Mutating a minibinder against an HPr family phosphocarrier protein

The target was an HPr family phosphocarrier protein from a Eubacteriaceae bacterium, possibly one domain of it. Its site mixes nonpolar helical surface with serines, charged side chains and loop backbone. The chemical problem was to cover the greasy parts without leaving polar groups stripped of water and unpartnered. All structures and binding outcomes here are computational predictions, not experimental measurements.

Target sequence: MIQQKTRVGVEGGLHGKVASALVELASKCKSEIHIQKEHATINAKSIIGVMILNVKEGDEVLVQIDGIDEAKAMSSILSLLSGEDEVN

Starting binder, 94 residues: SEEEREEIEEFKRIIRRMIEEIDKAEEEEEEEPEVYRMFERYERFFERIDRLFRRLLRRGELSEELDELLDLFYILVKKMKRLKERAEERERRQ

A model of the two together, with the target as the first chain:
């Protein structure tokens, strides 16, 4: 299990296509992936959870990943949250 | 598929109706028990959206219609949060 705190750099935050891309990326990983903002933690593989968390640009979140591919998954998730152009 | 496109349109109609219910509940200053009951209904419906999304993702069939549904859902979530906050504020004054 690994944890990493990061600040979201995606313009407009985690909604719309970005939320879909995050869920798609998370769903391809074998690890369990959770994202925590303030007092709420959600499953990154659930579009409902991601959208309900309502993450905005500049928000700080804690990414928690546990599984066999956790290192690769963390790299990919942080890349997307930072606002790099890996949204496909 | 045509079946899933129809499902998306039905979900959009349901969300629009929920948004109207929230707007009315805000206007009428509905009390916590009624707001809570509304949200329980909404949350059961959200499970249907989540299942639809997972099914479409597994098939690689994400579409513009699905994006439209999620945009409406985002609006609904923001309105639900606002209504909940207002109801909690009234409770705190008591």
């Amino acid at each position: 299990m690994i944890q990493q705190k990061t600040r979201v750099g995606v313009e407009g935050g985690l909604h719309g296509k970005v939320a879909s891309a995050l869920v798609e990326l998370a769903s391809k990983c074998k690890s369990e992936i959770h994202i925590q903002k303030e007092h709420a933690t959600i499953n990154a593989k659930s579009i409902i959870g991601v959208m309900i968390l309502n993450v905005k640009e500049g928000d700080e979140v804690l990414v928690q990943i546990d599984g066999i591919d956790e290192a690769k998954a963390m790299s990919s998730i942080l890349s997307l949250l930072s606002g790099e152009d890996e949204v496909n | 598929s045509e079946e899933e496109r129809e499902e998306i349109e039905e979900f959009k109609r349901i969300i629009r109706r929920m948004i109207e219910e929230i707007d009315k509940a805000e206007e009428e200053e509905e009390e916590e028990p009624e707001v809570y009951r509304m949200f329980e209904r909404y949350e059961r419906f959200f499970e249907r959206i989540d299942r639809l999304f997972r099914r479409l993702l597994r098939r690689g069939e994400l579409s513009e219609e699905l994006d439209e549904l999620l945009d409406l859902f985002y609006i609904l979530v923001k309105k639900m949060k606002r209504l909940k906050e207002r109801a909690e504020e009234r409770e705190r004054r008591q």

Every mutation was made in the binder, and each variant was compared with the working design, the best one up to that point.

1. The mutation p.Phe53Ala removed a ring in helix 2 that lay against the target's Ser20, Val23 and Ile47. The variant scored far below the working design, and no reliable complex emerged. A methyl group probably could not fill the space between those residues.

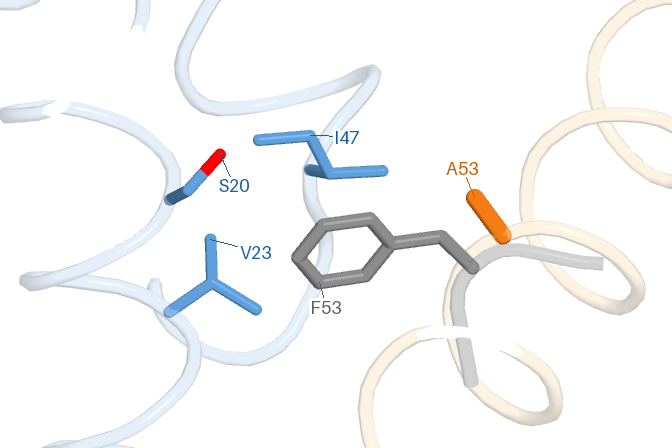
The p.Phe53Ala mutation beside target Ser20, Val23 and Ile47, with the old side chain gray, the new one orange and target residues blue, as in all close-ups. Each close-up shows one of several predicted models, with close polar atoms joined by dashes; some don't hold up in repeat predictions, and the text doesn't count them.

2. One turn along, p.Leu57Asp replaced a leucine resting on target Val23 and Glu24. This was predicted to diminish binding sharply, and the binder's placement became uncertain. Aspartate likely sacrificed nonpolar contact while bringing a negative charge close to that glutamate.

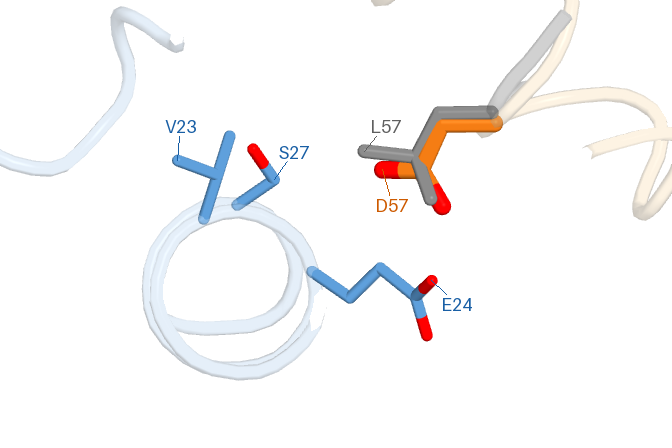
The p.Leu57Asp mutation near target Val23, Glu24 and Ser27.

3. In helix 3, p.Asp67Glu lengthened a residue touching target Lys17, and p.Phe73Trp enlarged a ring on target Ile48 and Met51. The pair underperformed badly in silico, giving no dependable pose. The indole may have been too bulky, but the glutamate could also have contributed.

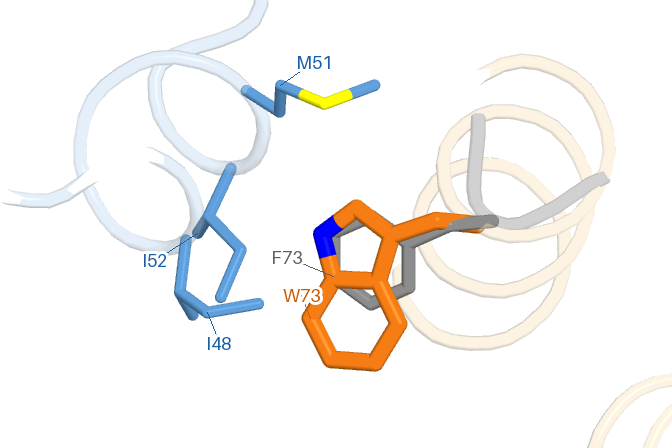
The p.Phe73Trp mutation, overlaid on the earlier design's pose, with target Ile48, Met51 and Ile52.

4. The mutations p.Tyr74Ser and p.Val77Trp changed helix 3 residues that met the target's His15 and Met51, and its Ile52, respectively. Together they were expected to hurt greatly. No convincing complex formed, perhaps because one opened a gap, the other crowded the surface, or both.

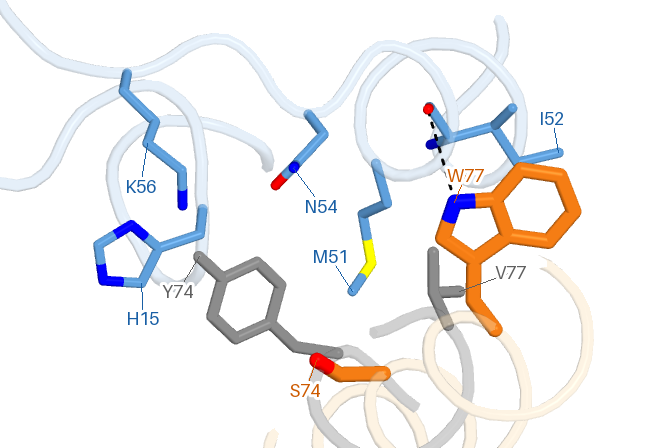
The p.Tyr74Ser and p.Val77Trp mutations among target His15, Met51, Ile52, Asn54 and Lys56.

5. Next, p.Asp67Pro altered the contact with target Lys17, while p.Asp71Ser changed a residue that only grazed target Gly16. This variant scored far below the working design and could not be placed with confidence. Proline lacks a backbone NH and may have disturbed helix 3, though two negative charges also disappeared.

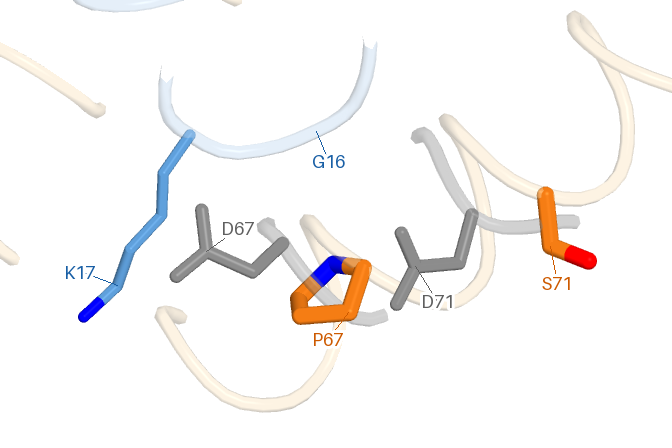
The p.Asp67Pro and p.Asp71Ser mutations near target Gly16 and Lys17.

6. The mutation p.Phe46Ile replaced a helix 2 ring on target Ile48, and p.Lys81Pro replaced a helix 3 lysine that brushed target Asn54. The prediction was for greatly diminished binding, with no settled arrangement. Shorter reach at one position and a kinked helix at the other were both plausible causes.

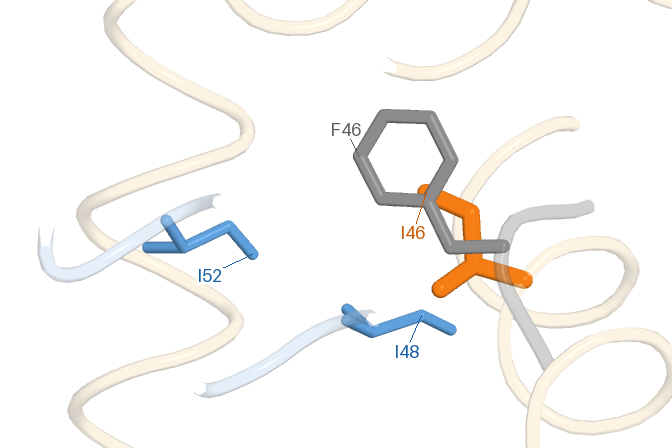
The p.Phe46Ile mutation beside target Ile48 and Ile52.

7. Binder Asp50, in helix 2, hydrogen-bonded to target Ser46 and the backbone of Ile47, and touched Ile48. It underwent p.Asp50Asn alongside p.Val77Met, at the contact with target Ile52. In silico, the variant underperformed severely and lacked a trustworthy pose. A neutral amide might have suited those hydrogen-bond donors less well than a carboxylate, but the longer methionine was not excluded as the cause.

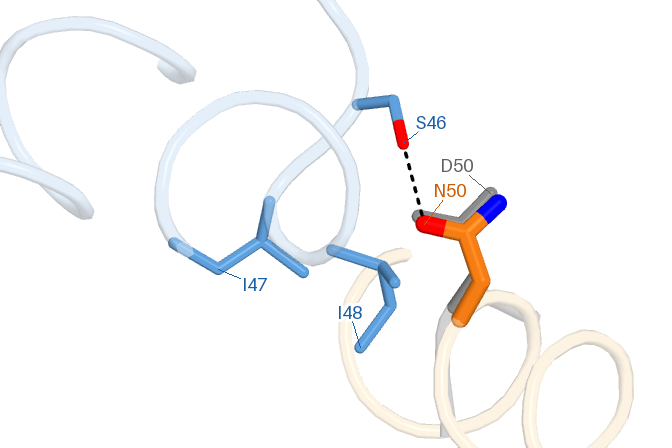
The p.Asp50Asn mutation with target Ser46, Ile47 and Ile48.

8. Here p.Asp67Glu was made alone, adding a methylene to the side chain against target Lys17. It scored below the working design. Glutamate still touched that lysine, so the contacts did not explain the decline. The drop was milder than in variant 3, suggesting that the tryptophan had added harm there.

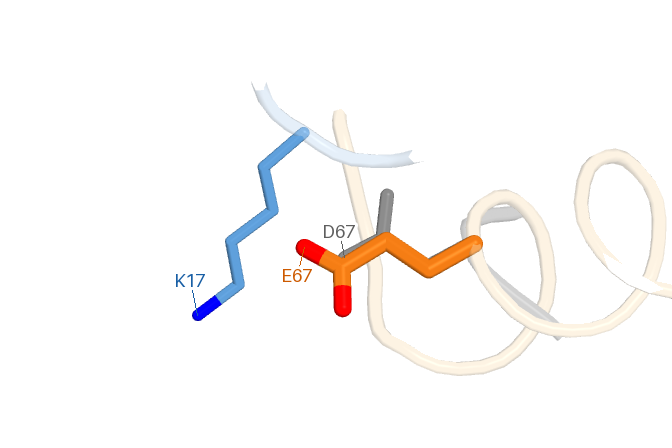
The p.Asp67Glu mutation beside target Lys17.

9. In helix 2, p.Ile49Arg changed a residue lying on target Ile48, and p.Asp50Gln changed the hydrogen-bond partner of target Ser46 and Ile47. The combination was expected to hurt considerably, and its docking was unresolved. Either placing a charge against nonpolar surface or removing the carboxylate could have been responsible.

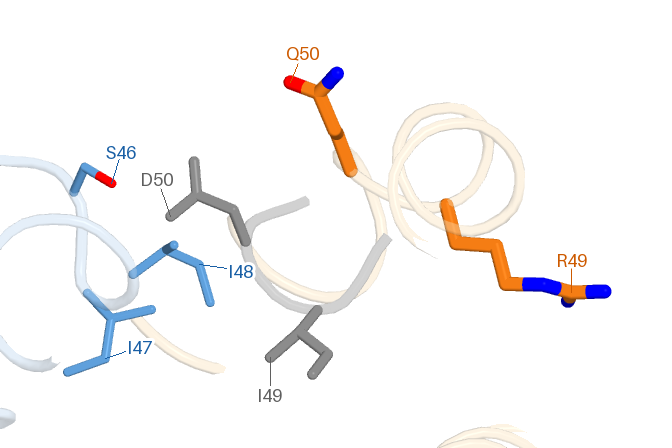
The p.Asp50Gln and p.Ile49Arg mutations, overlaid on the earlier design's pose, with target Ser46, Ile47 and Ile48.

10. The mutation p.Phe53Asn put a small amide in place of the ring on target Ser20, Val23 and Ile47, while p.Tyr74Phe removed the hydroxyl from the ring on target His15 and Met51. The score fell far below that of the working design, without a credible complex. Losing the ring at position 53 would fit variant 1, although the hydroxyl may have mattered too.

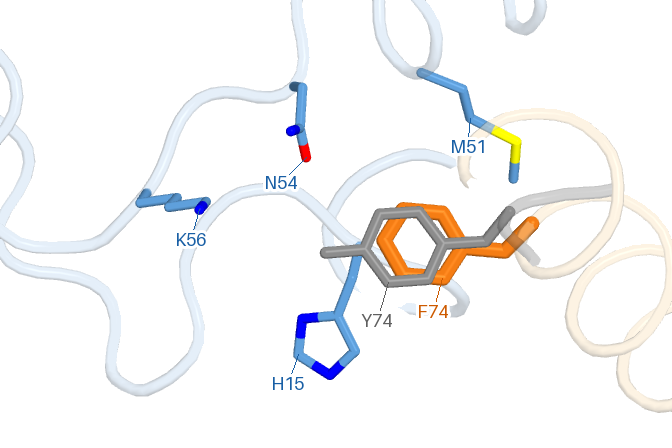
The p.Tyr74Phe mutation among target His15, Met51, Asn54 and Lys56.

11. With p.Phe53Tyr, the ring on target Ser20, Val23 and Ile47 acquired a hydroxyl, and p.Lys78Glu reversed a helix 3 charge that had no persistent target partner. The pair outperformed the working design in silico, and both were carried forward. Binder Tyr53 kept the packing and hydrogen-bonded to the side chain and backbone of target Ser20. Binder Glu78 formed a salt bridge with target Lys56 and a hydrogen bond with target Asn54. These additions, which were not tested separately, apparently outweighed the loss of contacts from binder Leu57 to target Val23 and from binder Tyr74 to target Met51.

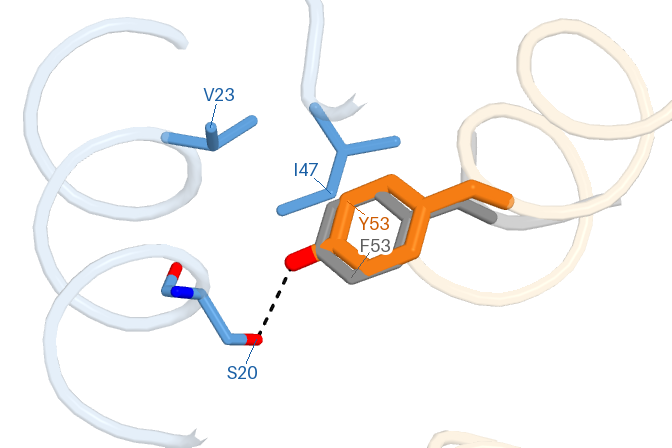
The p.Phe53Tyr mutation with target Ser20, Val23 and Ile47.

12. The mutation p.Asp50Ser shortened the partner of target Ser46 and Ile47, and p.Leu70Tyr enlarged a helix 3 residue seated on target Ile47 and Met51. Predicted binding diminished steeply, and no pose was well supported. Serine may have lacked the necessary reach and charge, or tyrosine may have overfilled the space.

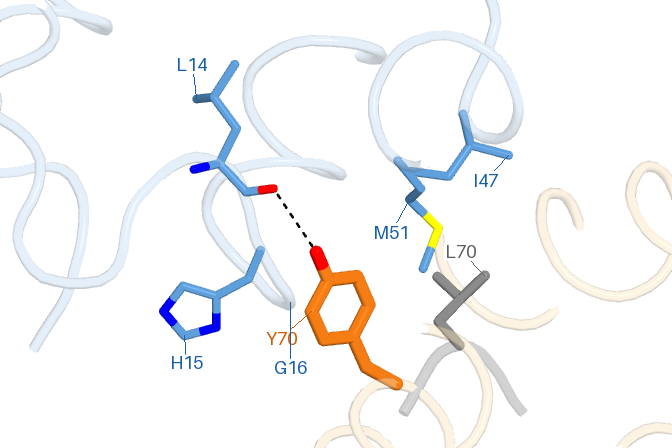
The p.Leu70Tyr mutation among target Leu14, His15, Gly16, Ile47 and Met51.

13. On its own, p.Asp50Glu extended the carboxylate that bonded to target Ser46 and the Ile47 backbone. The variant scored far above its parent and became the working design. Glutamate retained those bonds, added one to the backbone of target Ile48, and packed against target Ser46 as well as Ile48. Backbone NH groups at the start of a helix lack their usual partners, and the extra length probably let the carboxylate cap this target helix more fully.

Elsewhere, binder Asp67 touched target Lys17 again, binder Leu70 met target Gly16, and binder Asp71 hydrogen-bonded to that glycine's backbone. Binder Leu70, Phe73 and Glu78 lost contacts with target Met51, Ile52 and Asn54, respectively.

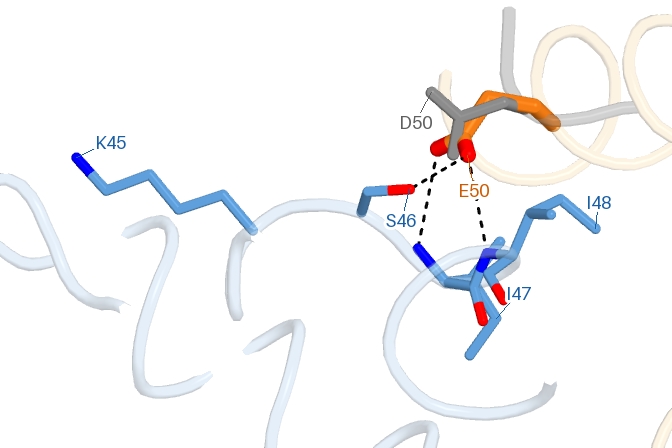
The p.Asp50Glu mutation with target Lys45, Ser46, Ile47 and Ile48.

14. The mutation p.Tyr53Ile removed the ring that bonded to target Ser20 and covered Val23 and Ile47, while p.Leu62His changed a loop residue skimming target Ser20 and Glu24. These were expected to hurt substantially, and the complex was poorly defined. Isoleucine offers neither a flat face nor a hydroxyl, a likely explanation, although the histidine's share was unknown.

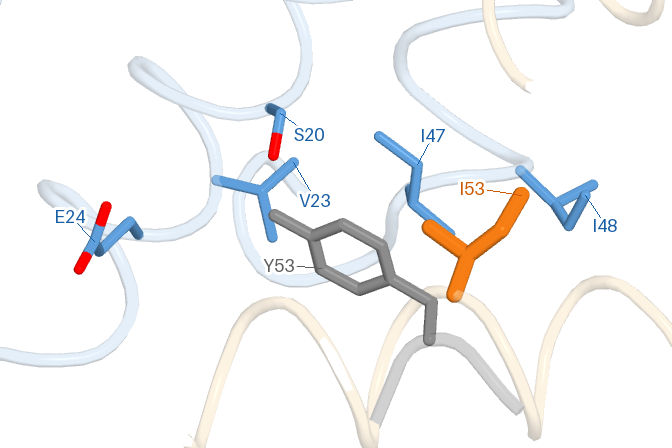
The p.Tyr53Ile mutation, overlaid on the earlier design's pose, with target Ser20, Val23, Glu24, Ile47 and Ile48.

15. At the same loop position near target Ser20 and Glu24, p.Leu62Phe was paired with p.Phe73Tyr, on the ring against target Ile48 and Met51. The variant underperformed by a wide margin in silico and yielded no reliable placement. The hydroxyl may have found no partner on that nonpolar patch, or the loop may not have accommodated a ring.

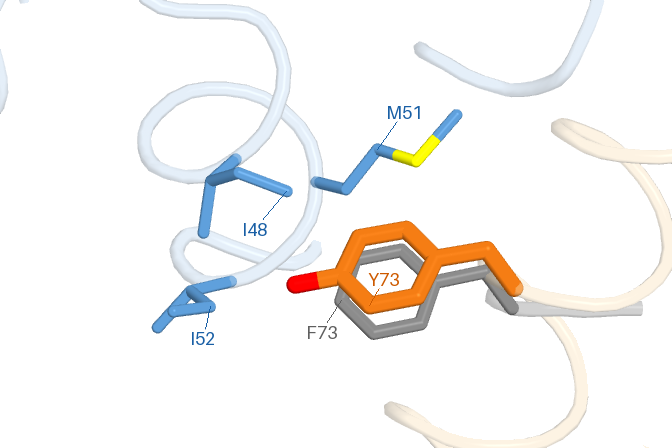
The p.Phe73Tyr mutation beside target Ile48, Met51 and Ile52.

16. The mutation p.Leu70Asn made the contact with target Gly16 and Ile47 polar, while p.Asp71Leu removed the side chain bonding to that glycine's backbone. They scored far below the working design, leaving the binding mode in doubt. Each plausibly mismatched the polarity of the surface opposite it.

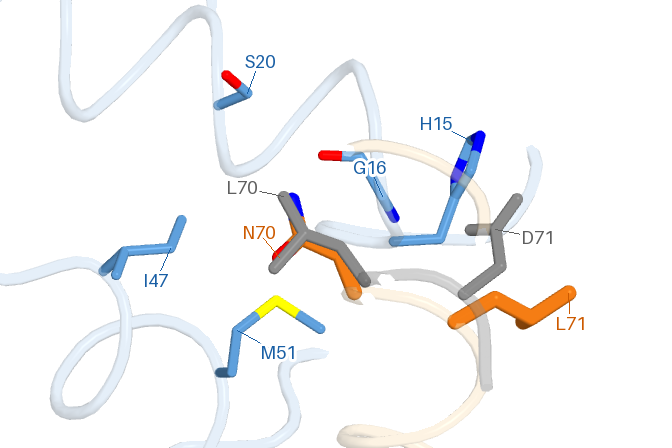
The p.Leu70Asn and p.Asp71Leu mutations, overlaid on the earlier design's pose, with target His15, Gly16, Ser20, Ile47 and Met51.

17. In helix 1, p.Glu6Arg changed a residue with no lasting target contact, and in helix 2, p.Arg54Gln replaced an arginine hydrogen-bonded to the backbone of target Lys45. The pair was predicted to boost binding, and both were kept. Binder Gln54 preserved the bond and binder Arg6 still had no steady partner, so the contacts left the gain unexplained. Less positive charge near the target lysine was one possibility.

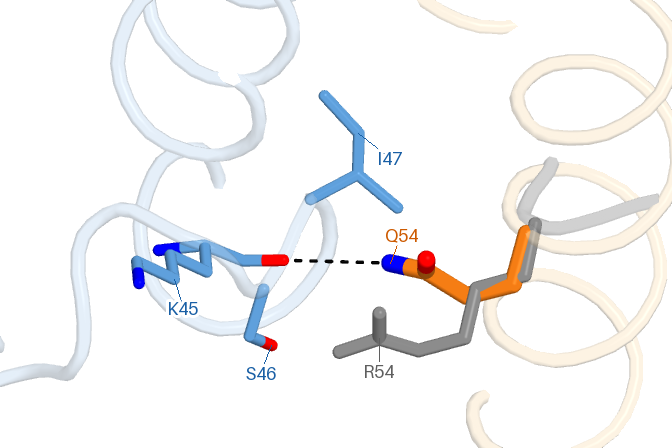
The p.Arg54Gln mutation with target Lys45, Ser46 and Ile47.

Variant 17 was the best overall, carrying p.Glu6Arg, p.Asp50Glu, p.Phe53Tyr, p.Arg54Gln and p.Lys78Glu. It scored far above the starting binder, and its interface was predicted with confidence.

Final binder: SEEERREIEEFKRIIRRMIEEIDKAEEEEEEEPEVYRMFERYERFFERIERLYQRLLRRGELSEELDELLDLFYILVEKMKRLKERAEERERRQ

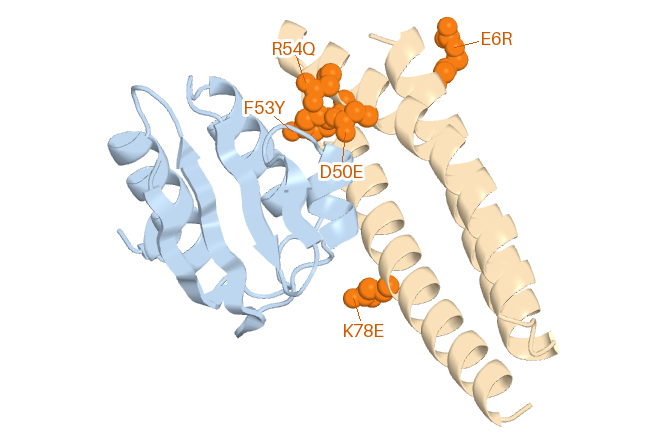
The whole final complex, with the target pale blue, the binder pale orange and side chains that differ from the start as orange spheres.

For this target, the predictions favored a nonpolar core with well-placed polar partners. The clearest preferences were glutamate at binder position 50, bonding to target Ser46 and the Ile47 and Ile48 backbone, and an aromatic ring at position 53, where tyrosine could also bond to target Ser20. Binder Phe46, Ile49, Leu70, Phe73 and Val77 covered the target's Ile47, Ile48, Met51 and Ile52, while binder Tyr74 spanned the neighboring target loops and hydrogen-bonded to Lys56 and the Val55 backbone. At the rim, the favored binder had Asp67 by target Lys17, Asp71 by His15 and Gly16, Glu78 by Lys56, and Gln54 by the Lys45 backbone.

Single mutations argued against binder alanine at 53, aspartate in place of Leu57, and glutamate at 67. Paired mutations argued, less conclusively, against neutral residues at 50, larger or more polar side chains in the nonpolar core, and proline in helix 3.